# Side-chain substitutions in a minibinder against a bacterial SCP2 domain-containing protein

Target, a bacterial SCP2 domain-containing protein: MSTFPSLDYVQALRAHCNSLEPFNKATEWADVNLVLTFGEKRFWLKVYRGQIIDVMEYLPMSNAFGYRVVVSGQEDAWRDLMSGTKSWALLSTGRITIDGDLLEANRIHEALCLLVESLADVPEEK

Starting minibinder: MDRVLRTLGFYLNQFRPSNVKSLEELKARVGFAAEITKFAVDRGLISKEDGKELTRNWARYILSEFGASEEEIEKVLEKIDKFFD

Folding the sequences together gives this model.
């Protein structure tokens, strides 16, 4: 069973995003790594040529993997998103933030929006 | 669902001020955000209610990060409310 925030949940999120044509289109030329932070839990995602092709739990002292973009929020912000709170409300209040290389974040802007909003479409399984 | 609101929220988050030297600079940034958001409202791209909520949220967020008092924040929010009226 996949529970938020677990690696299994992030794998489900990856599968969901990879099924979205707008996500595939927005990332068709991408070669970027990002970190997705759910409170204390961090996950590294590799986005390459239309897909999220790898995910893993990110442990800074144990991982030498690079990344350019960080998407962050406390668990309650992400759970509010799952319950119907709009992404723009969370972004405008700073409850979810986009940081890192802003040029790279802007290049995949639509994909980041779809990733964030996909949490509302990926149910937690207990 | 509303692509314009989503885009505005995302870019306002990216425009978070850094190295701000004064409250006046921050108020000017709030004014800019309000004007761009009102432009979208006036064009019918987003509702007045949503545009006002977005602008108020962001103003409170960045003023609080700077350390502005609640009194200062409320004065800015009142100006935003009147601007969208």
């Amino acid at each position: 069973m996949s529970t938020f925030p677990s690696l299994d949940y992030v794998q489900a999120l990856r599968a969901h995003c990879n099924s979205l044509e707008p996500f595939n289109k927005a990332t068709e030329w991408a070669d970027v790594n990002l970190v997705l932070t759910f409170g204390e839990k961090r996950f590294w995602l590799k986005v390459y040529r239309g897909q999220i092709i790898d995910v893993m739990e990110y442990l800074p002292m144990s991982n030498a993997f690079g990344y350019r973009v960080v998407v962050s929020g406390q668990e309650d912000a992400w759970r509010d998103l799952m319950s119907g709170t709009k992404s723009w409300a969370l972004l405008s209040t700073g409850r979810i933030t986009i940081d890192g290389d802003l040029l790279e974040a802007n290049r995949i802007h639509e994909a980041l929006c779809l990733l964030v909003e996909s949490l509302a479409d990926v149910p937690e399984e207990k | 669902m509303d692509r314009v609101l989503r885009t505005l929220g995302f870019y306002l988050n990216q425009f978070r001020p850094s190295n701000v030297k004064s409250l006046e600079e921050l108020k000017a940034r709030v004014g800019f955000a309000a004007e761009i958001t009102k432009f979208a409202v006036d064009r019918g791209l987003i509702s007045k209610e949503d545009g006002k909520e977005l602008t108020r949220n962001w103003a409170r967020y960045i003023l609080s990060e700077f350390g502005a008092s609640e009194e200062e924040i409320e004065k800015v929010l009142e100006k935003i409310d009147k601007f969208f009226d």

All structures and binding outcomes here come from computation rather than measurement.

## 1. F10Y

Binder F10, in helix 1, lies against target I98, H109, L112 and C113. What does adding a hydroxyl with F10Y do?

Prediction: The mutant scores below the starting design, which remains the template for further substitutions. No reliable binding pose emerges, perhaps because a polar hydroxyl is costly to bury in this largely nonpolar patch.

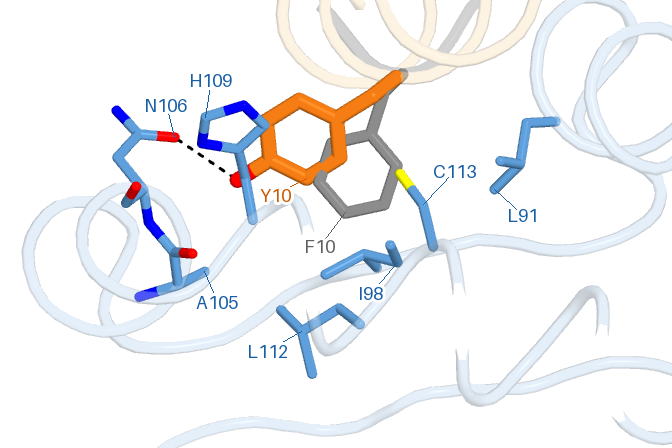
F10Y near target I98, H109, L112 and C113, with the old side chain gray, the new one orange and target residues blue. These views use one predicted model apiece and draw its polar contacts as dashes; the text goes by what most predictions agree on, which may be fewer bonds.

## 2. G9A

Binder G9, in helix 1, only grazes target W88 and L91. How does G9A fare?

Prediction: The modelled interface improves, and G9A joins the template. The new methyl rests against both residues, plausibly adding nonpolar contact while steadying the helix.

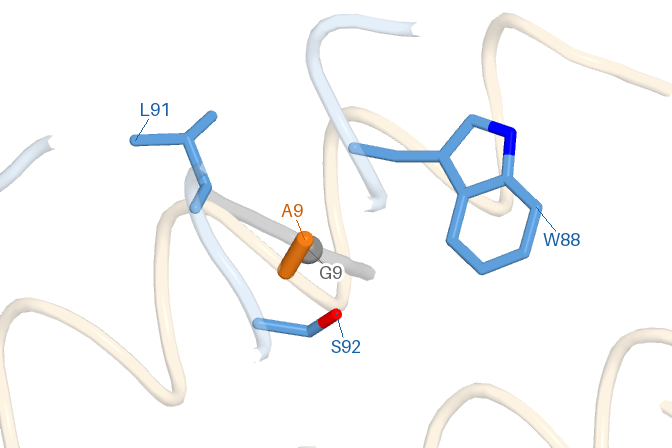
G9A beside target W88, L91 and S92.

## 3. F10N

Binder F10 now touches target I98, A105, H109, L112 and C113. What follows when F10N swaps its ring for a small amide?

Prediction: The mutant scores far below the template and is dropped. It cannot be placed on the target with confidence, suggesting that the interface depends on nonpolar bulk here.

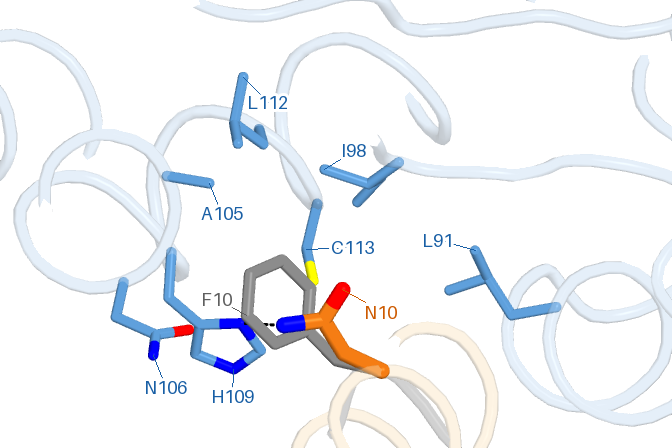
F10N among target I98, A105, H109, L112 and C113.

## 4. T7S

Binder T7, in helix 1, makes marginal contact with target H109. Does removing its methyl with T7S matter?

Prediction: T7S is predicted to be advantageous and is kept. S7 hydrogen-bonds to H109, and binder Y11 also settles against that histidine. Without the branch, the hydroxyl may orient more freely.

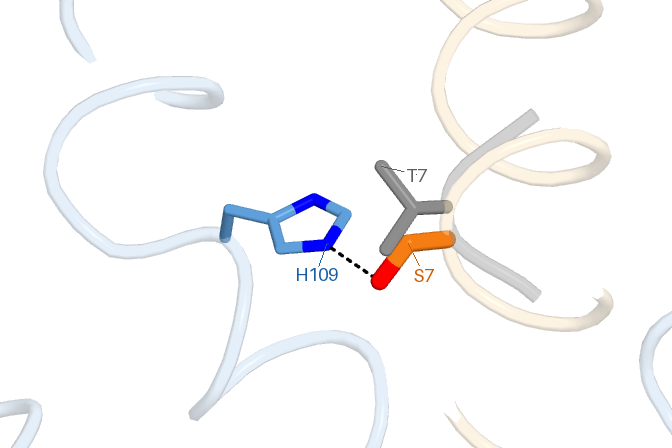
T7S next to target H109.

## 5. E35Q

Binder E35, in helix 2, has no consistent target contact. What happens when E35Q removes its charge?

Prediction: The mutant scores about level with the template, which retains E35. Binder F10 gains contact with target L91, but Q35 also lacks a steady partner, probably explaining the indifference.

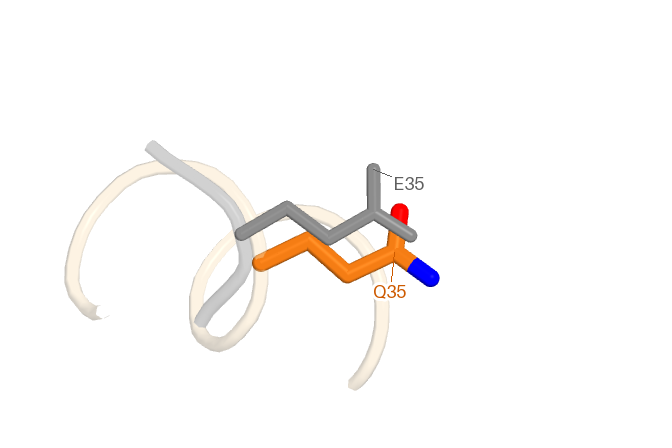
E35Q, with no target residue near enough to draw.

## 6. W58F

Binder W58, in helix 3, only brushes target S92 in this template. What comes of the smaller ring of W58F?

Prediction: The mutant greatly outperforms the template in silico and replaces it. The backbones of F58 and S92 hydrogen-bond, while binder F10 gains target L91 and V116 and loses L112. W58 makes the same bond in the starting design, so the benefit may lie in how the smaller ring seats the whole binder.

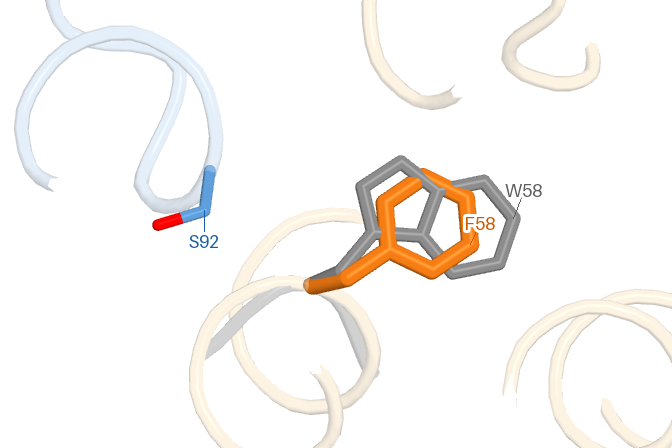
W58F beside target S92.

## 7. R16Y

Binder R16, in a loop, touches target T97, hydrogen-bonds to the I98 backbone and forms a salt bridge with D99. How does aromatic R16Y compare?

Prediction: The mutant is predicted to bind far worse, so R16 stays. Y16 finds no lasting contact, and binder Y11 loses target H109. A neutral ring presumably cannot replace arginine's charge and flexible reach.

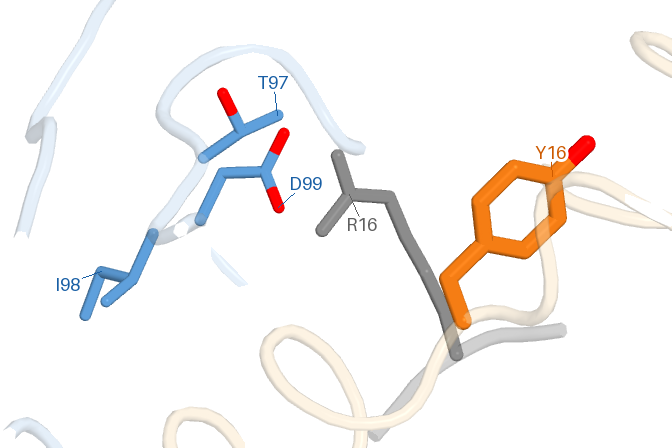
R16Y near target T97, I98 and D99.

## 8. R6K

Binder R6, in helix 1, forms salt bridges with target E110 and E117 and lies against C113. What is the effect of R6K, which keeps the charge?

Prediction: The modelled interface deteriorates sharply, and R6 is retained. K6 pairs with E117 but loses E110 and C113. Arginine's broad guanidinium group probably spans the glutamates in a way that lysine's amine cannot.

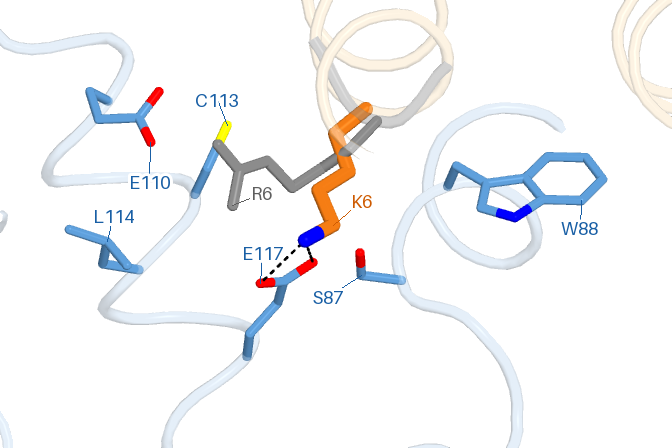
R6K with target E110, C113 and E117.

## 9. R16V

Binder R16 engages target T97, I98 and D99. What does the compact, nonpolar side chain of R16V do there?

Prediction: The substitution is predicted to be highly damaging and is discarded. Like tyrosine, valine holds no steady contact, and in both mutants binder Q14 loses its bond to the target L102 backbone. Similar results from such different shapes point to the loss of arginine's polar interactions.

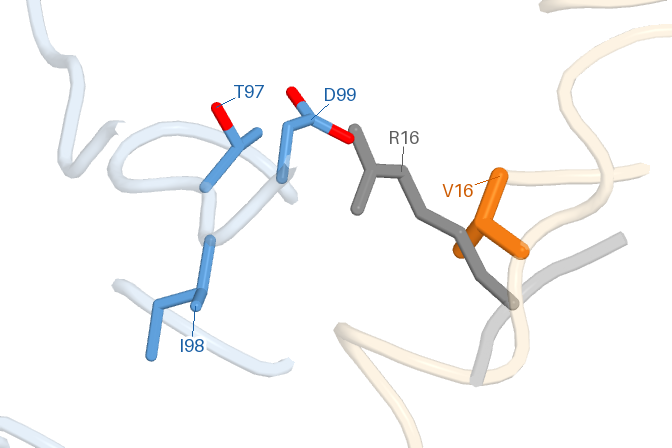
R16V near target T97, I98 and D99.

## 10. A9G

Binder A9 now rests on target W88. What happens when A9G restores the original glycine?

Prediction: The reversal is predicted to be tolerated, with about no change, and the template keeps A9. G9 again only skims target W88 and L91. The methyl may matter less with S7 and F58 present, though the contacts do not show why.

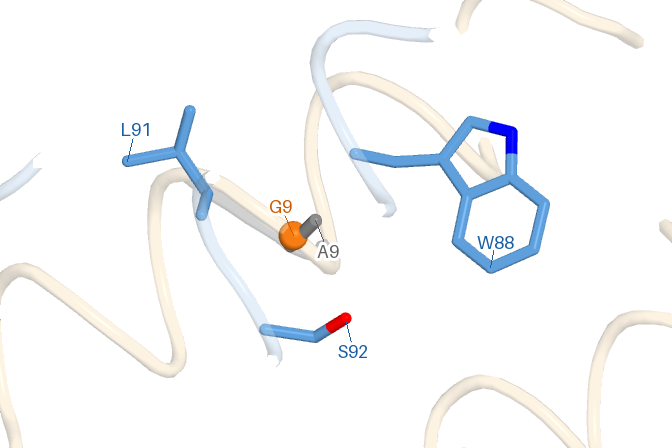
A9G beside target W88, L91 and S92.

## 11. N13F

Binder N13, in helix 1, hydrogen-bonds to the backbone of target L91, I96 and I98 and sits against L91 and T97. How does a hydrophobic ring, N13F, fare?

Prediction: The mutant underperforms heavily in silico and is set aside. F13 keeps only the T97 contact, and binder S7 loses its bond to target H109. A new salt bridge from binder D2 to target K86 does not compensate. The target backbone here likely needs a hydrogen-bonding partner, which phenylalanine cannot be.

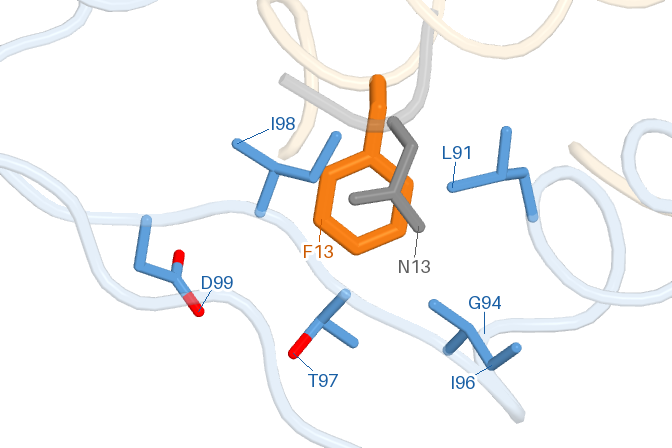
N13F among target L91, I96, T97 and I98.

## 12. R6T

Binder R6 reaches target E110, C113 and E117. What results from the short, uncharged side chain of R6T?

Prediction: The mutant scores below the template, which is unchanged. T6 hydrogen-bonds to target S87 and E117 and still touches C113, but the salt bridges vanish, as does the bond between binder F58 and target S92. The new bonds may explain why threonine costs less than lysine.

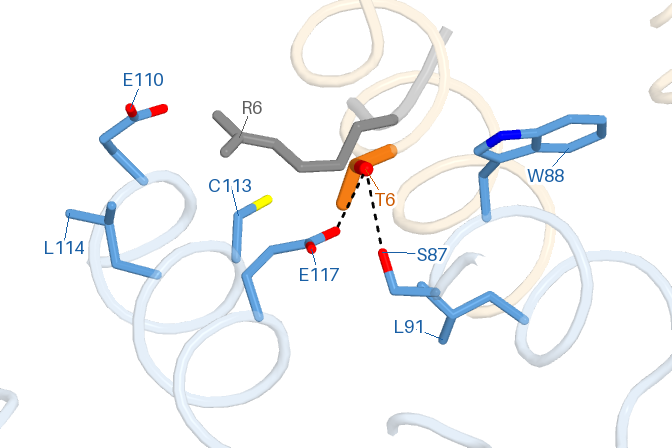
R6T with target S87, E110, C113 and E117.

## 13. A9Y

Binder A9 meets target W88 with just a methyl. What does the much larger side chain of A9Y bring?

Prediction: Modelled binding is far worse, and A9 stays. No dependable pose is found. Since glycine and alanine both fit, tyrosine probably crowds a narrow gap between helix 1 and the target.

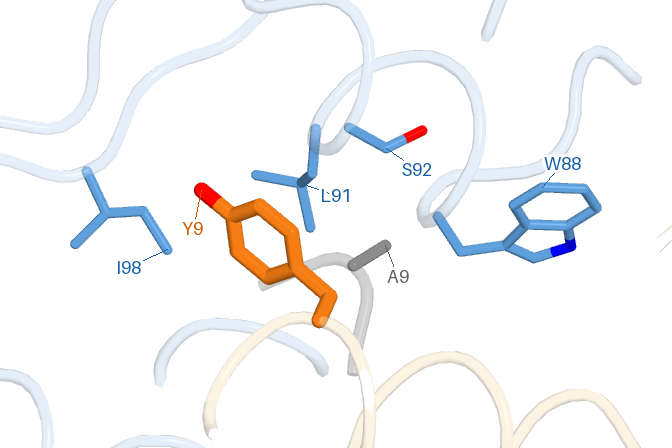
A9Y near target W88, L91, S92 and I98.

## 14. F10W

Binder F10 now nestles among target L91, I98, C113 and V116. How does enlarging the ring with F10W play out?

Prediction: The mutant scores far below the template and is not kept. W10 retains those neighbours and adds target H109 and L112, so its own contacts do not explain the drop. Binder Q14 loses its bond to the target L102 backbone, hinting that the bulky indole displaces the helix.

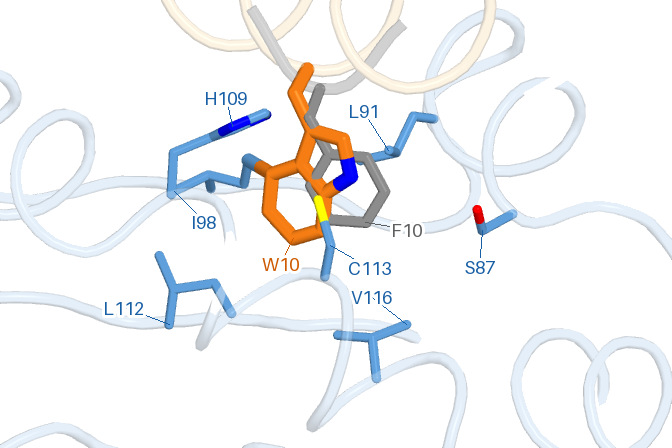
F10W among target L91, I98, H109, L112, C113 and V116.

## 15. Y11Q

Binder Y11, in helix 1, hydrogen-bonds to target N106 and leans on H109. What changes with the flexible amide of Y11Q?

Prediction: The mutant underperforms in silico, so Y11 remains. Q11 keeps both interactions, but binder F10 loses target L91 and V116. The rigid ring may cover H109 better and help position neighbouring F10.

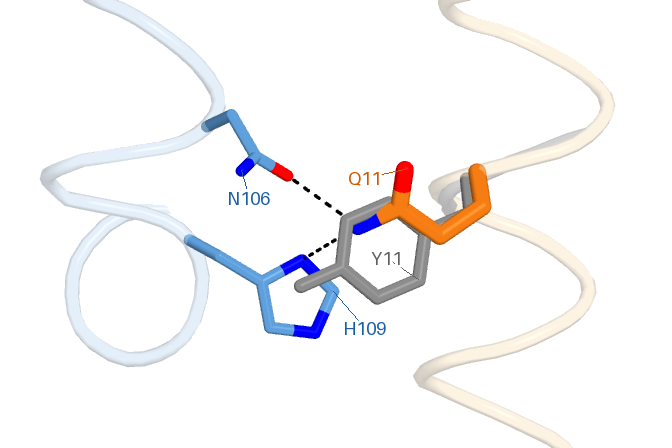
Y11Q beside target N106 and H109.

## 16. F58T

Binder F58 bonds to target S92 through its backbone. Does shrinking the side chain with F58T matter?

Prediction: The modelled interface deteriorates severely, and F58 is retained. T58 hardly reaches S92, binder F10 loses target L91 and V116, and binder N13 no longer nestles against L91. A small, branched residue may support the binder's helices poorly, shifting distant contacts.

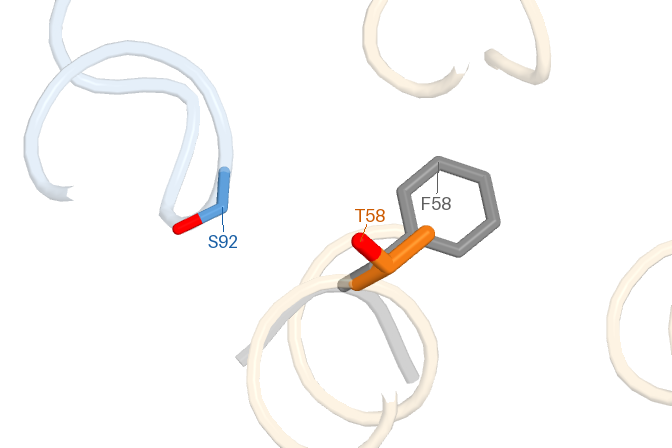
F58T beside target S92.

## The best design and what this target wants

The best design carries T7S+G9A+W58F and scores far above the start, with a confidently modelled interface.

Its sequence: MDRVLRSLAFYLNQFRPSNVKSLEELKARVGFAAEITKFAVDRGLISKEDGKELTRNFARYILSEFGASEEEIEKVLEKIDKFFD

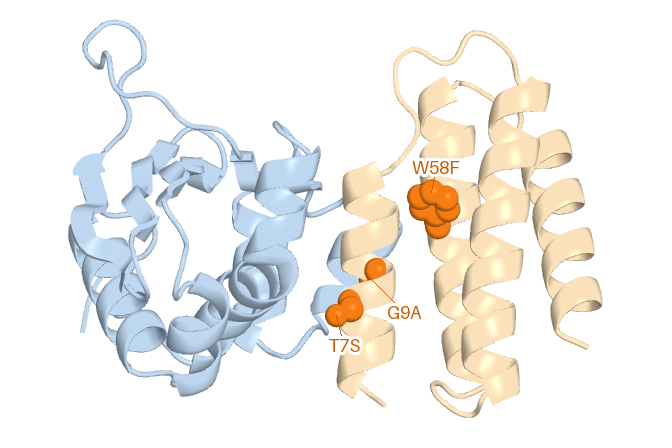
The whole complex, with the target pale blue, the binder pale orange and the T7S+G9A+W58F side chains as orange spheres.

The predictions favor an interface carried by binder helix 1 and the following loop. They prefer arginine at 6 to span target E110 and E117, phenylalanine at 10 for the nonpolar patch around I98 and C113, asparagine at 13 to bond with the target backbone, and arginine at 16 to pair with D99. Target H109 is best served by a small hydroxyl side chain at binder position 7 and tyrosine at 11. Binder position 9, facing target W88, should stay small.

Binder helix 3 adds contacts from E53, L54, N57 and Y61 around target W88 and S92 to G94, though these positions are untested. At binder position 58, phenylalanine is favored over both tryptophan and threonine.

The predictions argue against bulk at 9, added polarity or size at 10, a nonpolar ring at 13, and replacing either interface arginine tested, even with lysine at 6.